# Small changes on a helical binder, and what each does against a sulfur-carrier-like target

The target is the small subunit of molybdopterin converting factor from Desulfosporosinus, possibly a single domain of it.

Target sequence: MGSPIRNGGHIRLAIETLKGETDVRVTIKLFATFRDGRFKVEERELSEGTCVLDIIQPLNIKPEEIAICLLNGKDAKEHTVLKDGDTLALFPPVGGG

Starting binder, 63 residues: PPSIEEMLKSPRFQRALAKAFLKAEGLDPNNEKVIRHVIKFLVKSKDYETLESIYDPAIAELA

A model of the two together, with the target as the first chain:
């Protein structure tokens, strides 16, 4: 390393660019009561190695509250790791009856 | 014109609604487990806003 670089703005931009190369972009879809106080569809950038459990914990959704968990239309489990371009769909149990 | 509530009594229409709903959400419309789950939601929720938004596509699924 030669002379240190003192341009704070340019250094921050360079760091943010490098970070973006390791992120995966996923789409999260919530259905029925999971939407209450949350969202219907959200696109997120996540670190490589992020699993379903890592997504639902901040949403305050417990794994036992999920009746159907789909990753790209196929059944997935809480420890399934997401990849770039994945779509995660979560359905709660049918209430009453 | 038939009401959505009258149409919801038909099992054929319930399945058509579920498939239309899944297509609108970008999900596989042929997964029988998911279809059955969605039918339960659509019939029990009585979310007419959602049902009205997928009514025409559901009619197309019957054809």
């Amino acid at each position: 390393m030669g002379s240190p670089i003192r341009n704070g703005g340019h250094i921050r931009l360079a760091i943010e660019t490098l970070k973006g190369e390791t992120d995966v972009r996923v789409t999260i879809k919530l259905f029925a009561t999971f939407r209450d106080g949350r969202f219907k569809v959200e696109e997120r950038e996540l670190s490589e190695g992020t699993c379903v459990l890592d997504i639902i914990q901040p949403l305050n959704i417990k794994p036992e509250e999920i009746a159907i968990c789909l990753l790209n239309g196929k059944d997935a489990k809480e420890h399934t790791v997401l990849k770039d371009g994945d779509t995660l769909a979560l359905f709660p149990p049918v209430g009453g009856g | 014109p038939p009401s959505i509530e009258e149409m919801l009594k038909s099992p054929r229409f319930q399945r058509a609604l579920a498939k239309a709903f899944l297509k609108a959400e970008g999900l596989d419309p042929n997964n029988e487990k998911v279809i059955r789950h969605v039918i339960k939601f659509l019939v029990k929720s009585k979310d007419y806003e959602t049902l009205e938004s997928i009514y025409d596509p559901a009619i197309a699924e019957l054809a």

Every structure and every outcome described here is computed, not measured in a laboratory.

1. What does K40R do to the starting design, when it swaps one positively charged side chain for another on the binder's helix 3? The starting design has no reliably modelled pose, so what Lys40 touches cannot be said. The mutant ranks about level with its parent, and the starting design remains the best design so far. Arg40 has no dependable pose either. The likely reason for so small an effect is that the positive charge is kept.

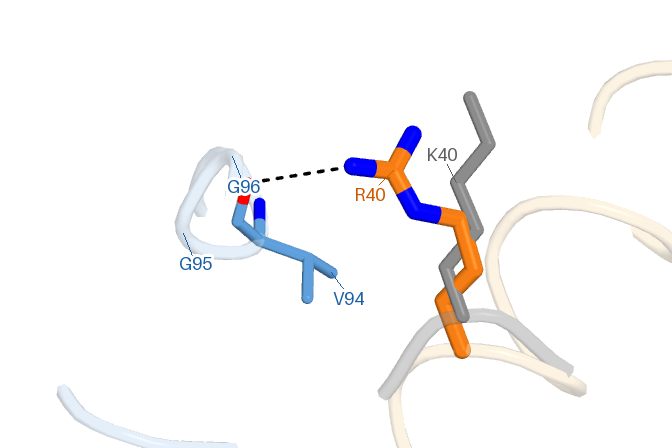
K40R on the binder, with the old side chain in gray, the new one in orange and the target's Val94, Gly95 and Gly96 in blue. Only one of the repeated predictions is pictured each time, with dashes for its possible hydrogen bonds; some don't hold up in repeat predictions, and the text doesn't count them.

2. Can two mutations on helix 3 of the binder, V34M/H37V, do more together? The first exchanges one nonpolar side chain for a longer one, and the second replaces a polar ring with a small nonpolar group. The contacts of Val34 and His37 are still unsettled in the model. The calculation disfavors this mutant, so the starting design stays in place. The new residues gain no trustworthy pose, so the contacts offer no explanation, and the pair cannot be split into a harmful and a harmless half.

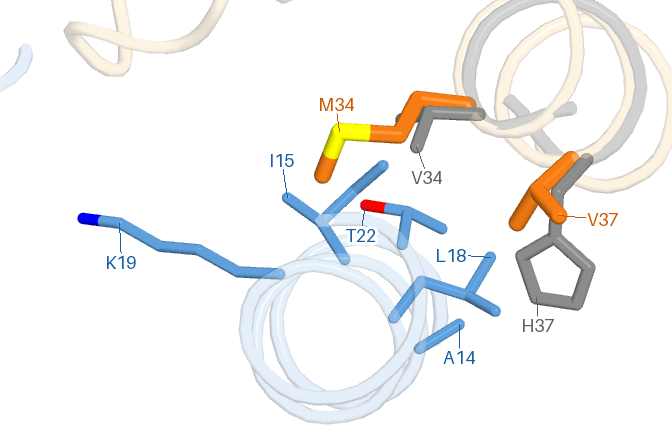
V34M/H37V, with the old binder laid onto the new pose and the target's Ala14, Ile15, Leu18, Lys19 and Thr22 drawn.

3. Does the negative charge at Glu25, on the binder's helix 2, matter? E25N removes it but keeps a polar side chain. The model does not yet place Glu25 dependably against the target. Binding is predicted to be essentially unchanged, and the starting design is still the one to beat. Asn25 is no better placed, so the contacts cannot say why the charge seems dispensable.

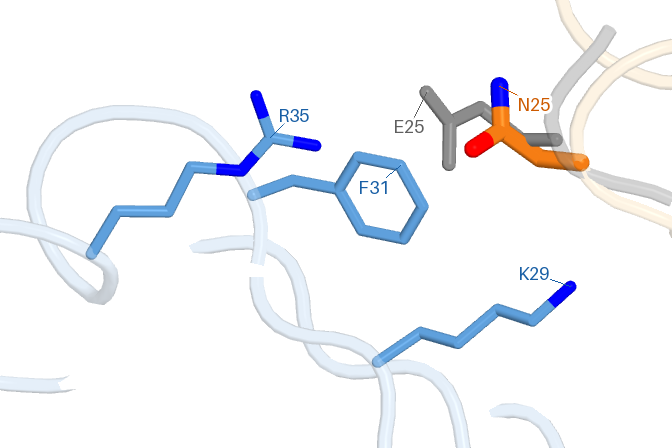
E25N on the binder, with the target's Lys29, Phe31 and Arg35 drawn.

4. If Lys33 on the binder's helix 3 becomes arginine, does the change matter more than it did at position 40? K33R again keeps the positive charge, and again the old residue has no settled contacts. This mutant is predicted to bind more tightly and becomes the best design so far. Arg33 now forms a salt bridge with the target's Asp75, which lies in a loop. Attraction between opposite charges probably helps, though lysine carries the same charge, so charge alone does not explain the gain.

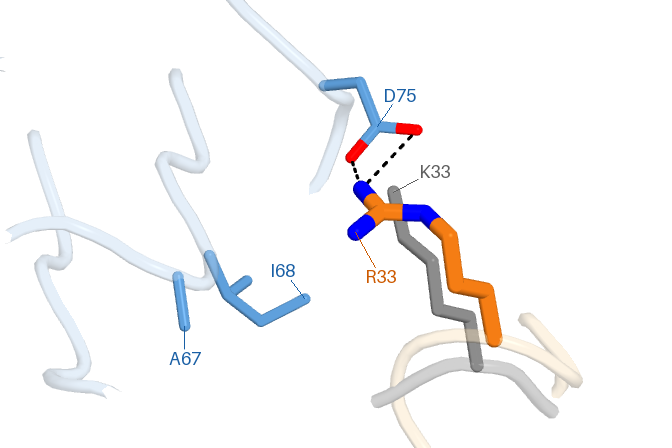
K33R on the binder, with the target's Ala67, Ile68 and Asp75 drawn.

5. With the pose now clearer, what becomes of position 25 if it turns aromatic? In the best design so far, the backbone of Glu25 hydrogen-bonds to the target's Lys29, and the residue packs against Phe31; both targets lie in a strand. E25F puts a large nonpolar ring there. The mutant ranks worse and is set aside. Its pose is no longer dependable, so no new contacts can be read. One plausible reason is that phenylalanine cannot offer the charge or polarity that suits a neighbor such as Lys29.

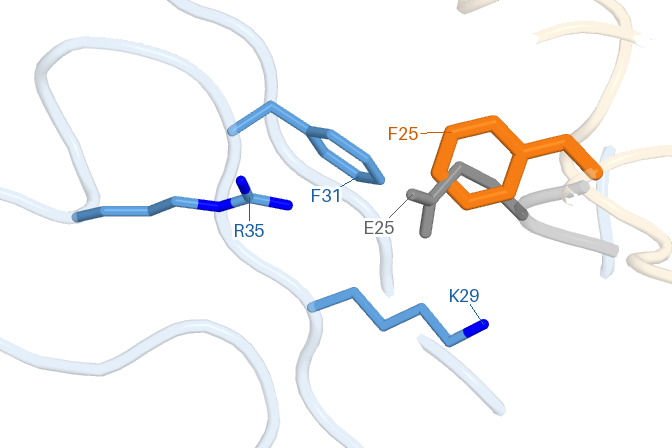
E25F, laid onto the earlier design's pose, with the target's Lys29, Phe31 and Arg35 drawn.

6. Is an aromatic ring the best choice at position 41, on the binder's helix 3? Phe41 packs against the target's Ala32, a loop residue. F41M trades the ring for a flexible, nonpolar chain. Binding is predicted to improve by a large margin, and the mutant is carried forward as the best design so far. Met41 still packs against Ala32 and now also reaches Phe91 in a target strand. Its flexibility may let it fit against both nonpolar neighbors.

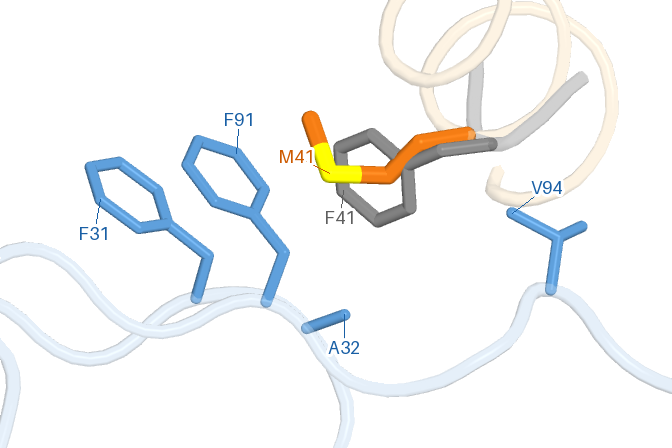
F41M on the binder, with the target's Phe31, Ala32, Phe91 and Val94 drawn.

7. Would a positive charge at position 31 profit from the target's acidic Asp75? Asn31 sits in a loop of the binder and makes only slight contact with that residue. N31K supplies the charge. The mutant is strongly disfavored by the calculation, and the Met41 design remains the best design so far. Lys31 has no dependable pose. Simple charge attraction would have suggested the opposite result, and the contacts do not explain the loss.

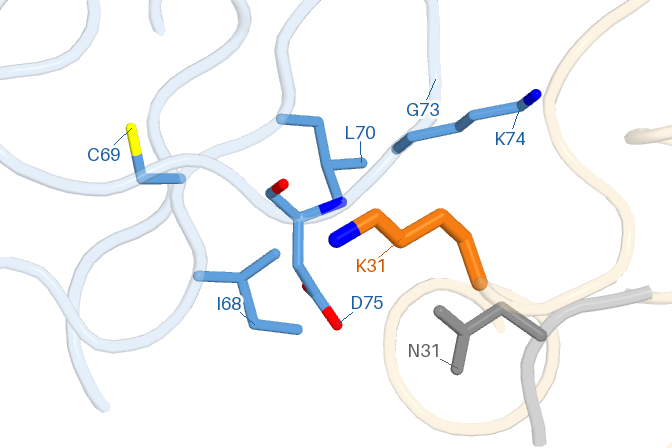
N31K, laid onto the earlier design's pose, with the target's Ile68, Cys69, Leu70, Gly73, Lys74 and Asp75 drawn.

8. What if two acidic residues of the binder become aromatic at once, in E25F/D28F? Glu25 now makes a salt bridge with the target's Lys29, besides its backbone hydrogen bond to that residue and its packing on Phe31. Asp28, in a binder loop, only grazes Gly73 in a target loop. The double mutant ranks far lower, and the best design so far is kept. Neither phenylalanine is confidently placed. Losing the negative charge near Lys29 may contribute, but D28F is never tried alone, so its share is unknown.

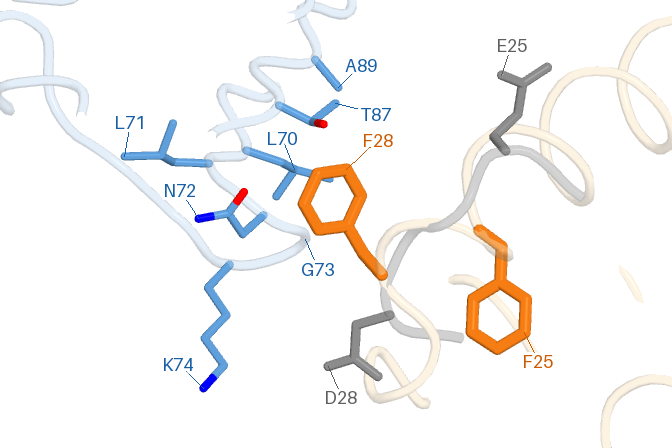
E25F/D28F, laid onto the earlier design's pose, with the target's Leu70, Leu71, Asn72, Gly73, Lys74, Thr87 and Ala89 drawn.

9. How much does the long side chain of Lys44, on the binder's helix 3, contribute? It packs on Val94 and Gly95 in a target loop, and it hydrogen-bonds to the backbone of Gly95. K44S leaves a short polar group instead. The two designs rank about equal, so the best design so far does not change. Ser44 makes only marginal contact with Val94. The lost contacts therefore seem to count for little here, perhaps because serine is still polar.

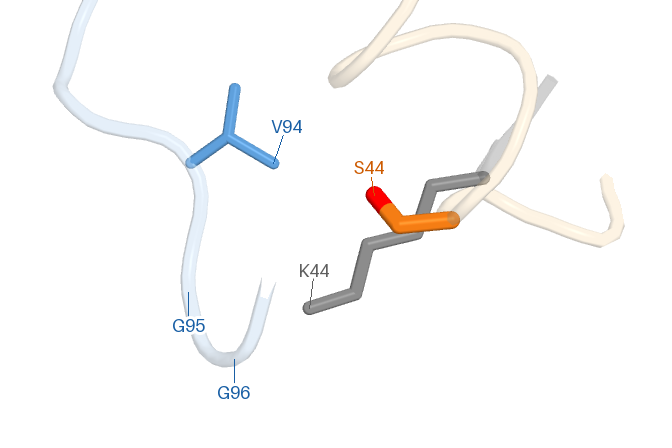
K44S on the binder, with the target's Val94, Gly95 and Gly96 drawn.

10. Can a nonpolar side chain stand in for Arg33, which holds a salt bridge with the target's Asp75? R33M has a similar reach but no charge. It is predicted to impair binding, and Arg33 is retained. Met33 has only a faint contact with Ile68, in a target strand. The loss of a charged partner for Asp75 is the likely reason.

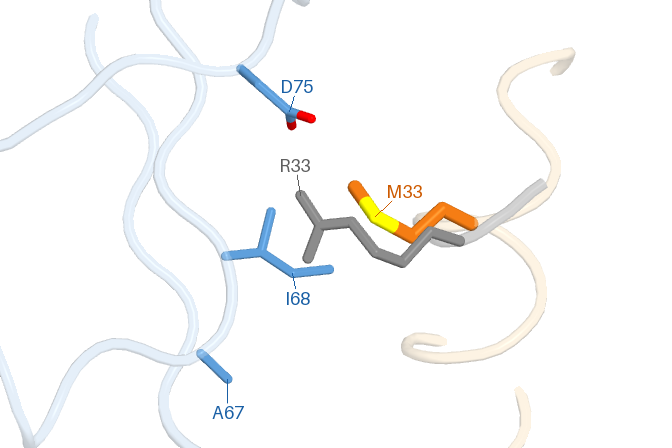
R33M on the binder, with the target's Ala67, Ile68 and Asp75 drawn.

11. What can be made of Ser45 on the binder's helix 3, which has no lasting contact with the target? S45Y introduces a large aromatic side chain. The mutant ranks better and takes over as the best design so far. Tyr45 packs on Ala32 and on Thr33, the latter in a target helix. Its larger size probably lets it cover a surface that serine leaves untouched.

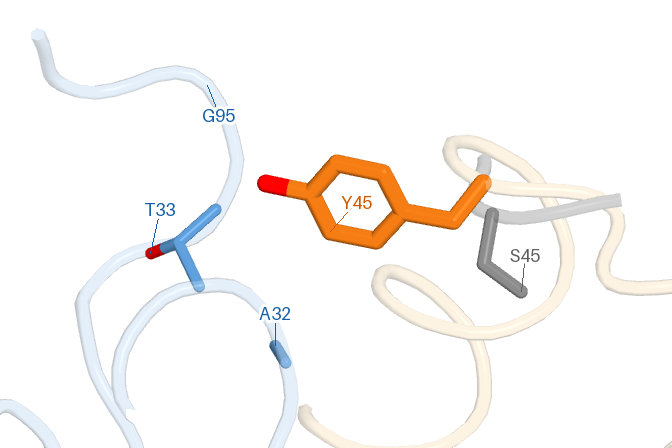
S45Y on the binder, with the target's Ala32, Thr33 and Gly95 drawn.

12. Does E25N behave differently now that the surrounding design has changed? Glu25 gives a backbone hydrogen bond to the target's Lys29 and packs on Phe31. Once more the prediction barely moves, and the Tyr45 design holds its place. Asn25 keeps both contacts, which may be why the swap costs nothing.

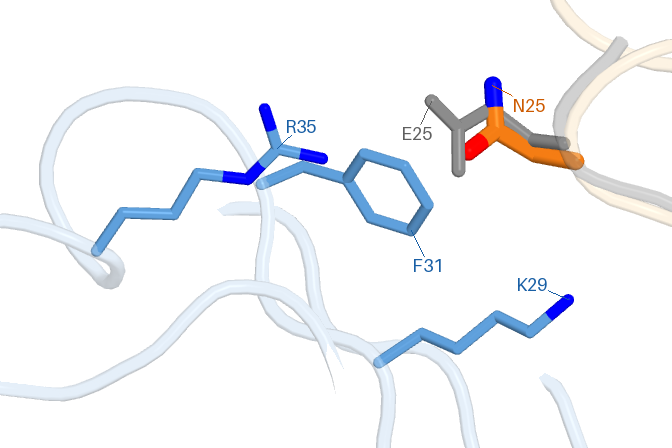
E25N on the binder, with the target's Lys29, Phe31 and Arg35 drawn.

13. Would a shorter nonpolar side chain serve as well as Met41, which packs on the target's Ala32 and Phe91? M41V tests this. The mutant is predicted to bind more weakly, so Met41 stays. Val41 packs on Val94 instead. Elsewhere on the binder, Phe21 gains packing on Phe91, while His37 loses its packing on Val94. Valine is probably too short to replace methionine's contacts.

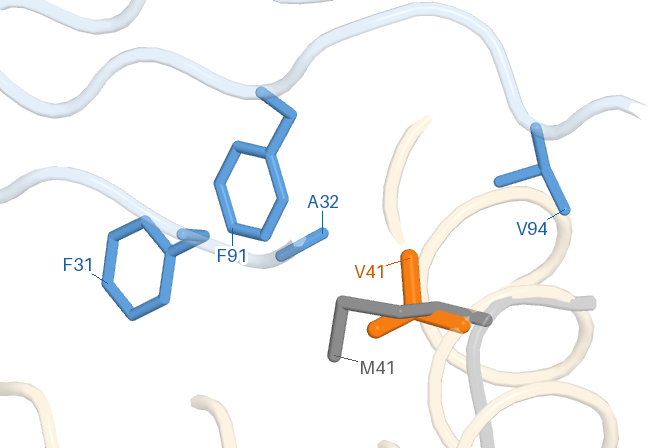
M41V on the binder, with the target's Phe31, Ala32, Phe91 and Val94 drawn.

14. What do A24V/T50E, on helices 2 and 4 of the binder, do together? Neither Ala24 nor Thr50 has a steady contact with the target. The calculation favors the double mutant, which becomes the best design so far. Glu50 forms a salt bridge with Arg35 in a target helix, Val24 still has no steady contact, and Phe21 gains packing on Phe91. Opposite charges at Glu50 and Arg35 may well help, but the two mutations are not separated, so neither can claim the gain.

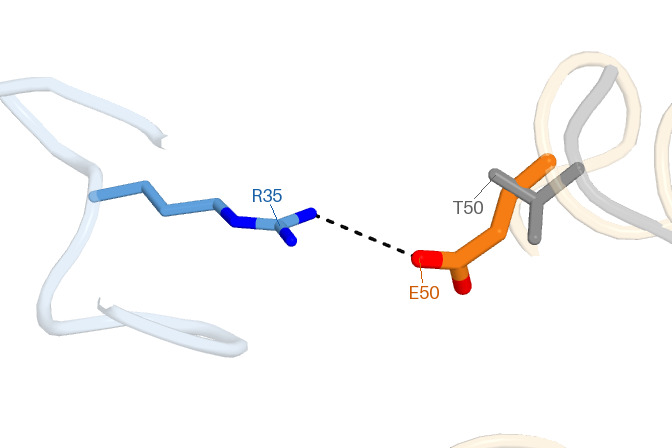
T50E, one of the two mutations, with the target's Arg35 drawn.

15. Could a nonpolar chain replace Lys44, which packs on Val94 and Gly95 and hydrogen-bonds to the backbone of Gly95? K44M keeps much of the length but drops the charge. It ranks lower, and Lys44 is kept. Met44 still packs on Val94 but loses Gly95. The missing hydrogen bond cannot be the whole reason, since Ser44 also lacked it at no clear cost in an earlier design; the loss of polarity is a possible one.

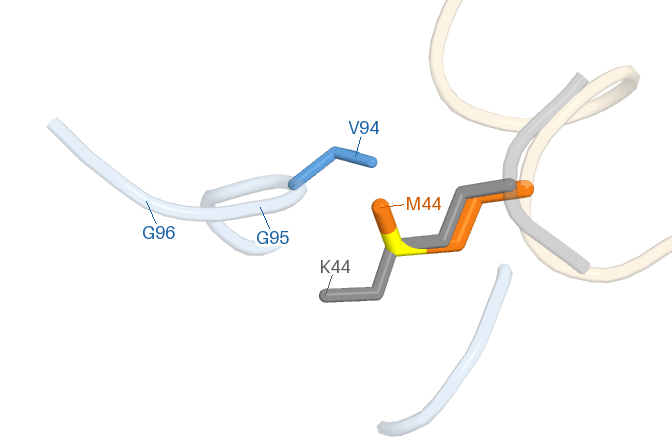
K44M on the binder, with the target's Val94, Gly95 and Gly96 drawn.

16. And if Lys44, with those same contacts, is cut back to a small nonpolar group by K44A? This mutant too is predicted to impair binding, and the best design so far is unchanged. Ala44 meets Val94 only slightly, much as Ser44 did, so contacts alone do not separate the two. Polarity might, although they were tried in different designs.

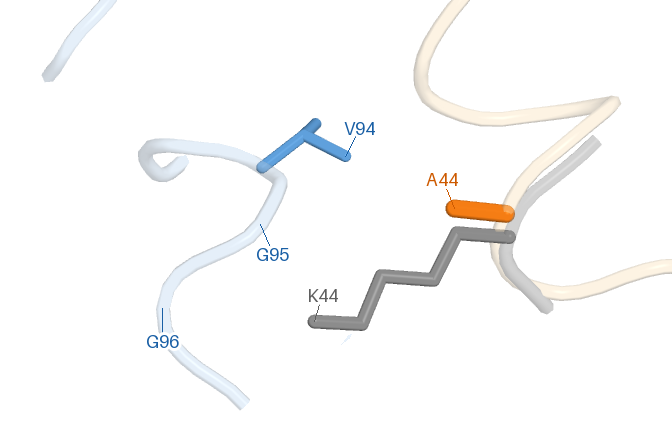
K44A on the binder, with the target's Val94, Gly95 and Gly96 drawn.

The overall best is therefore the design from the fourteenth trial, which carries K33R/F41M/S45Y/A24V/T50E and ranks far better than the start.

Final binder: PPSIEEMLKSPRFQRALAKAFLKVEGLDPNNERVIRHVIKMLVKYKDYEELESIYDPAIAELA

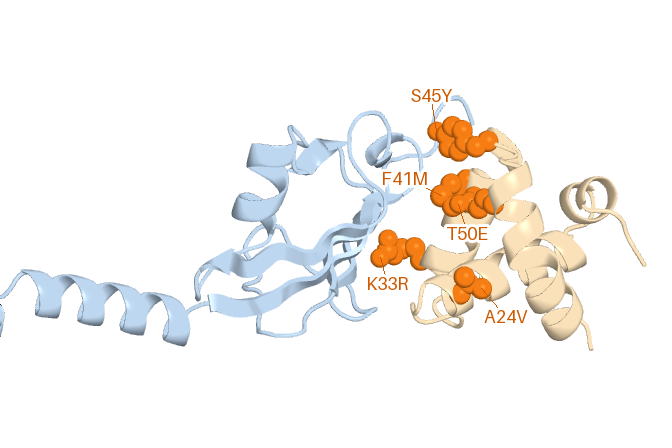
The whole final complex, with the target in pale blue, the binder in pale orange and the side chains that differ from the start shown as orange spheres.

What does this target want from a binder? The predictions favor a nonpolar center flanked by matched charges. At the center, Phe21, Leu27, Val34 and Val38 pack on target strand residues such as Phe31, Ile68 and Phe91. Position 41 favors a flexible nonpolar side chain: methionine ranks above both phenylalanine and valine. Position 45 favors tyrosine over serine, beside Ala32 and Thr33.

Around that center, position 33 favors arginine facing Asp75, above lysine or methionine. Glutamate at position 50 can pair with Arg35, though its benefit is not separated from that of A24V. Position 25 accepts glutamate or asparagine near Lys29, but not phenylalanine. Position 44 favors lysine, seems to tolerate serine, and does worse with methionine or alanine.

The predictions also advise against lysine at position 31, for reasons the contacts leave open, and against changing Val34 and His37 together as tried here. A matching charge is a sensible first idea, but the result at position 31 shows that it is not enough by itself.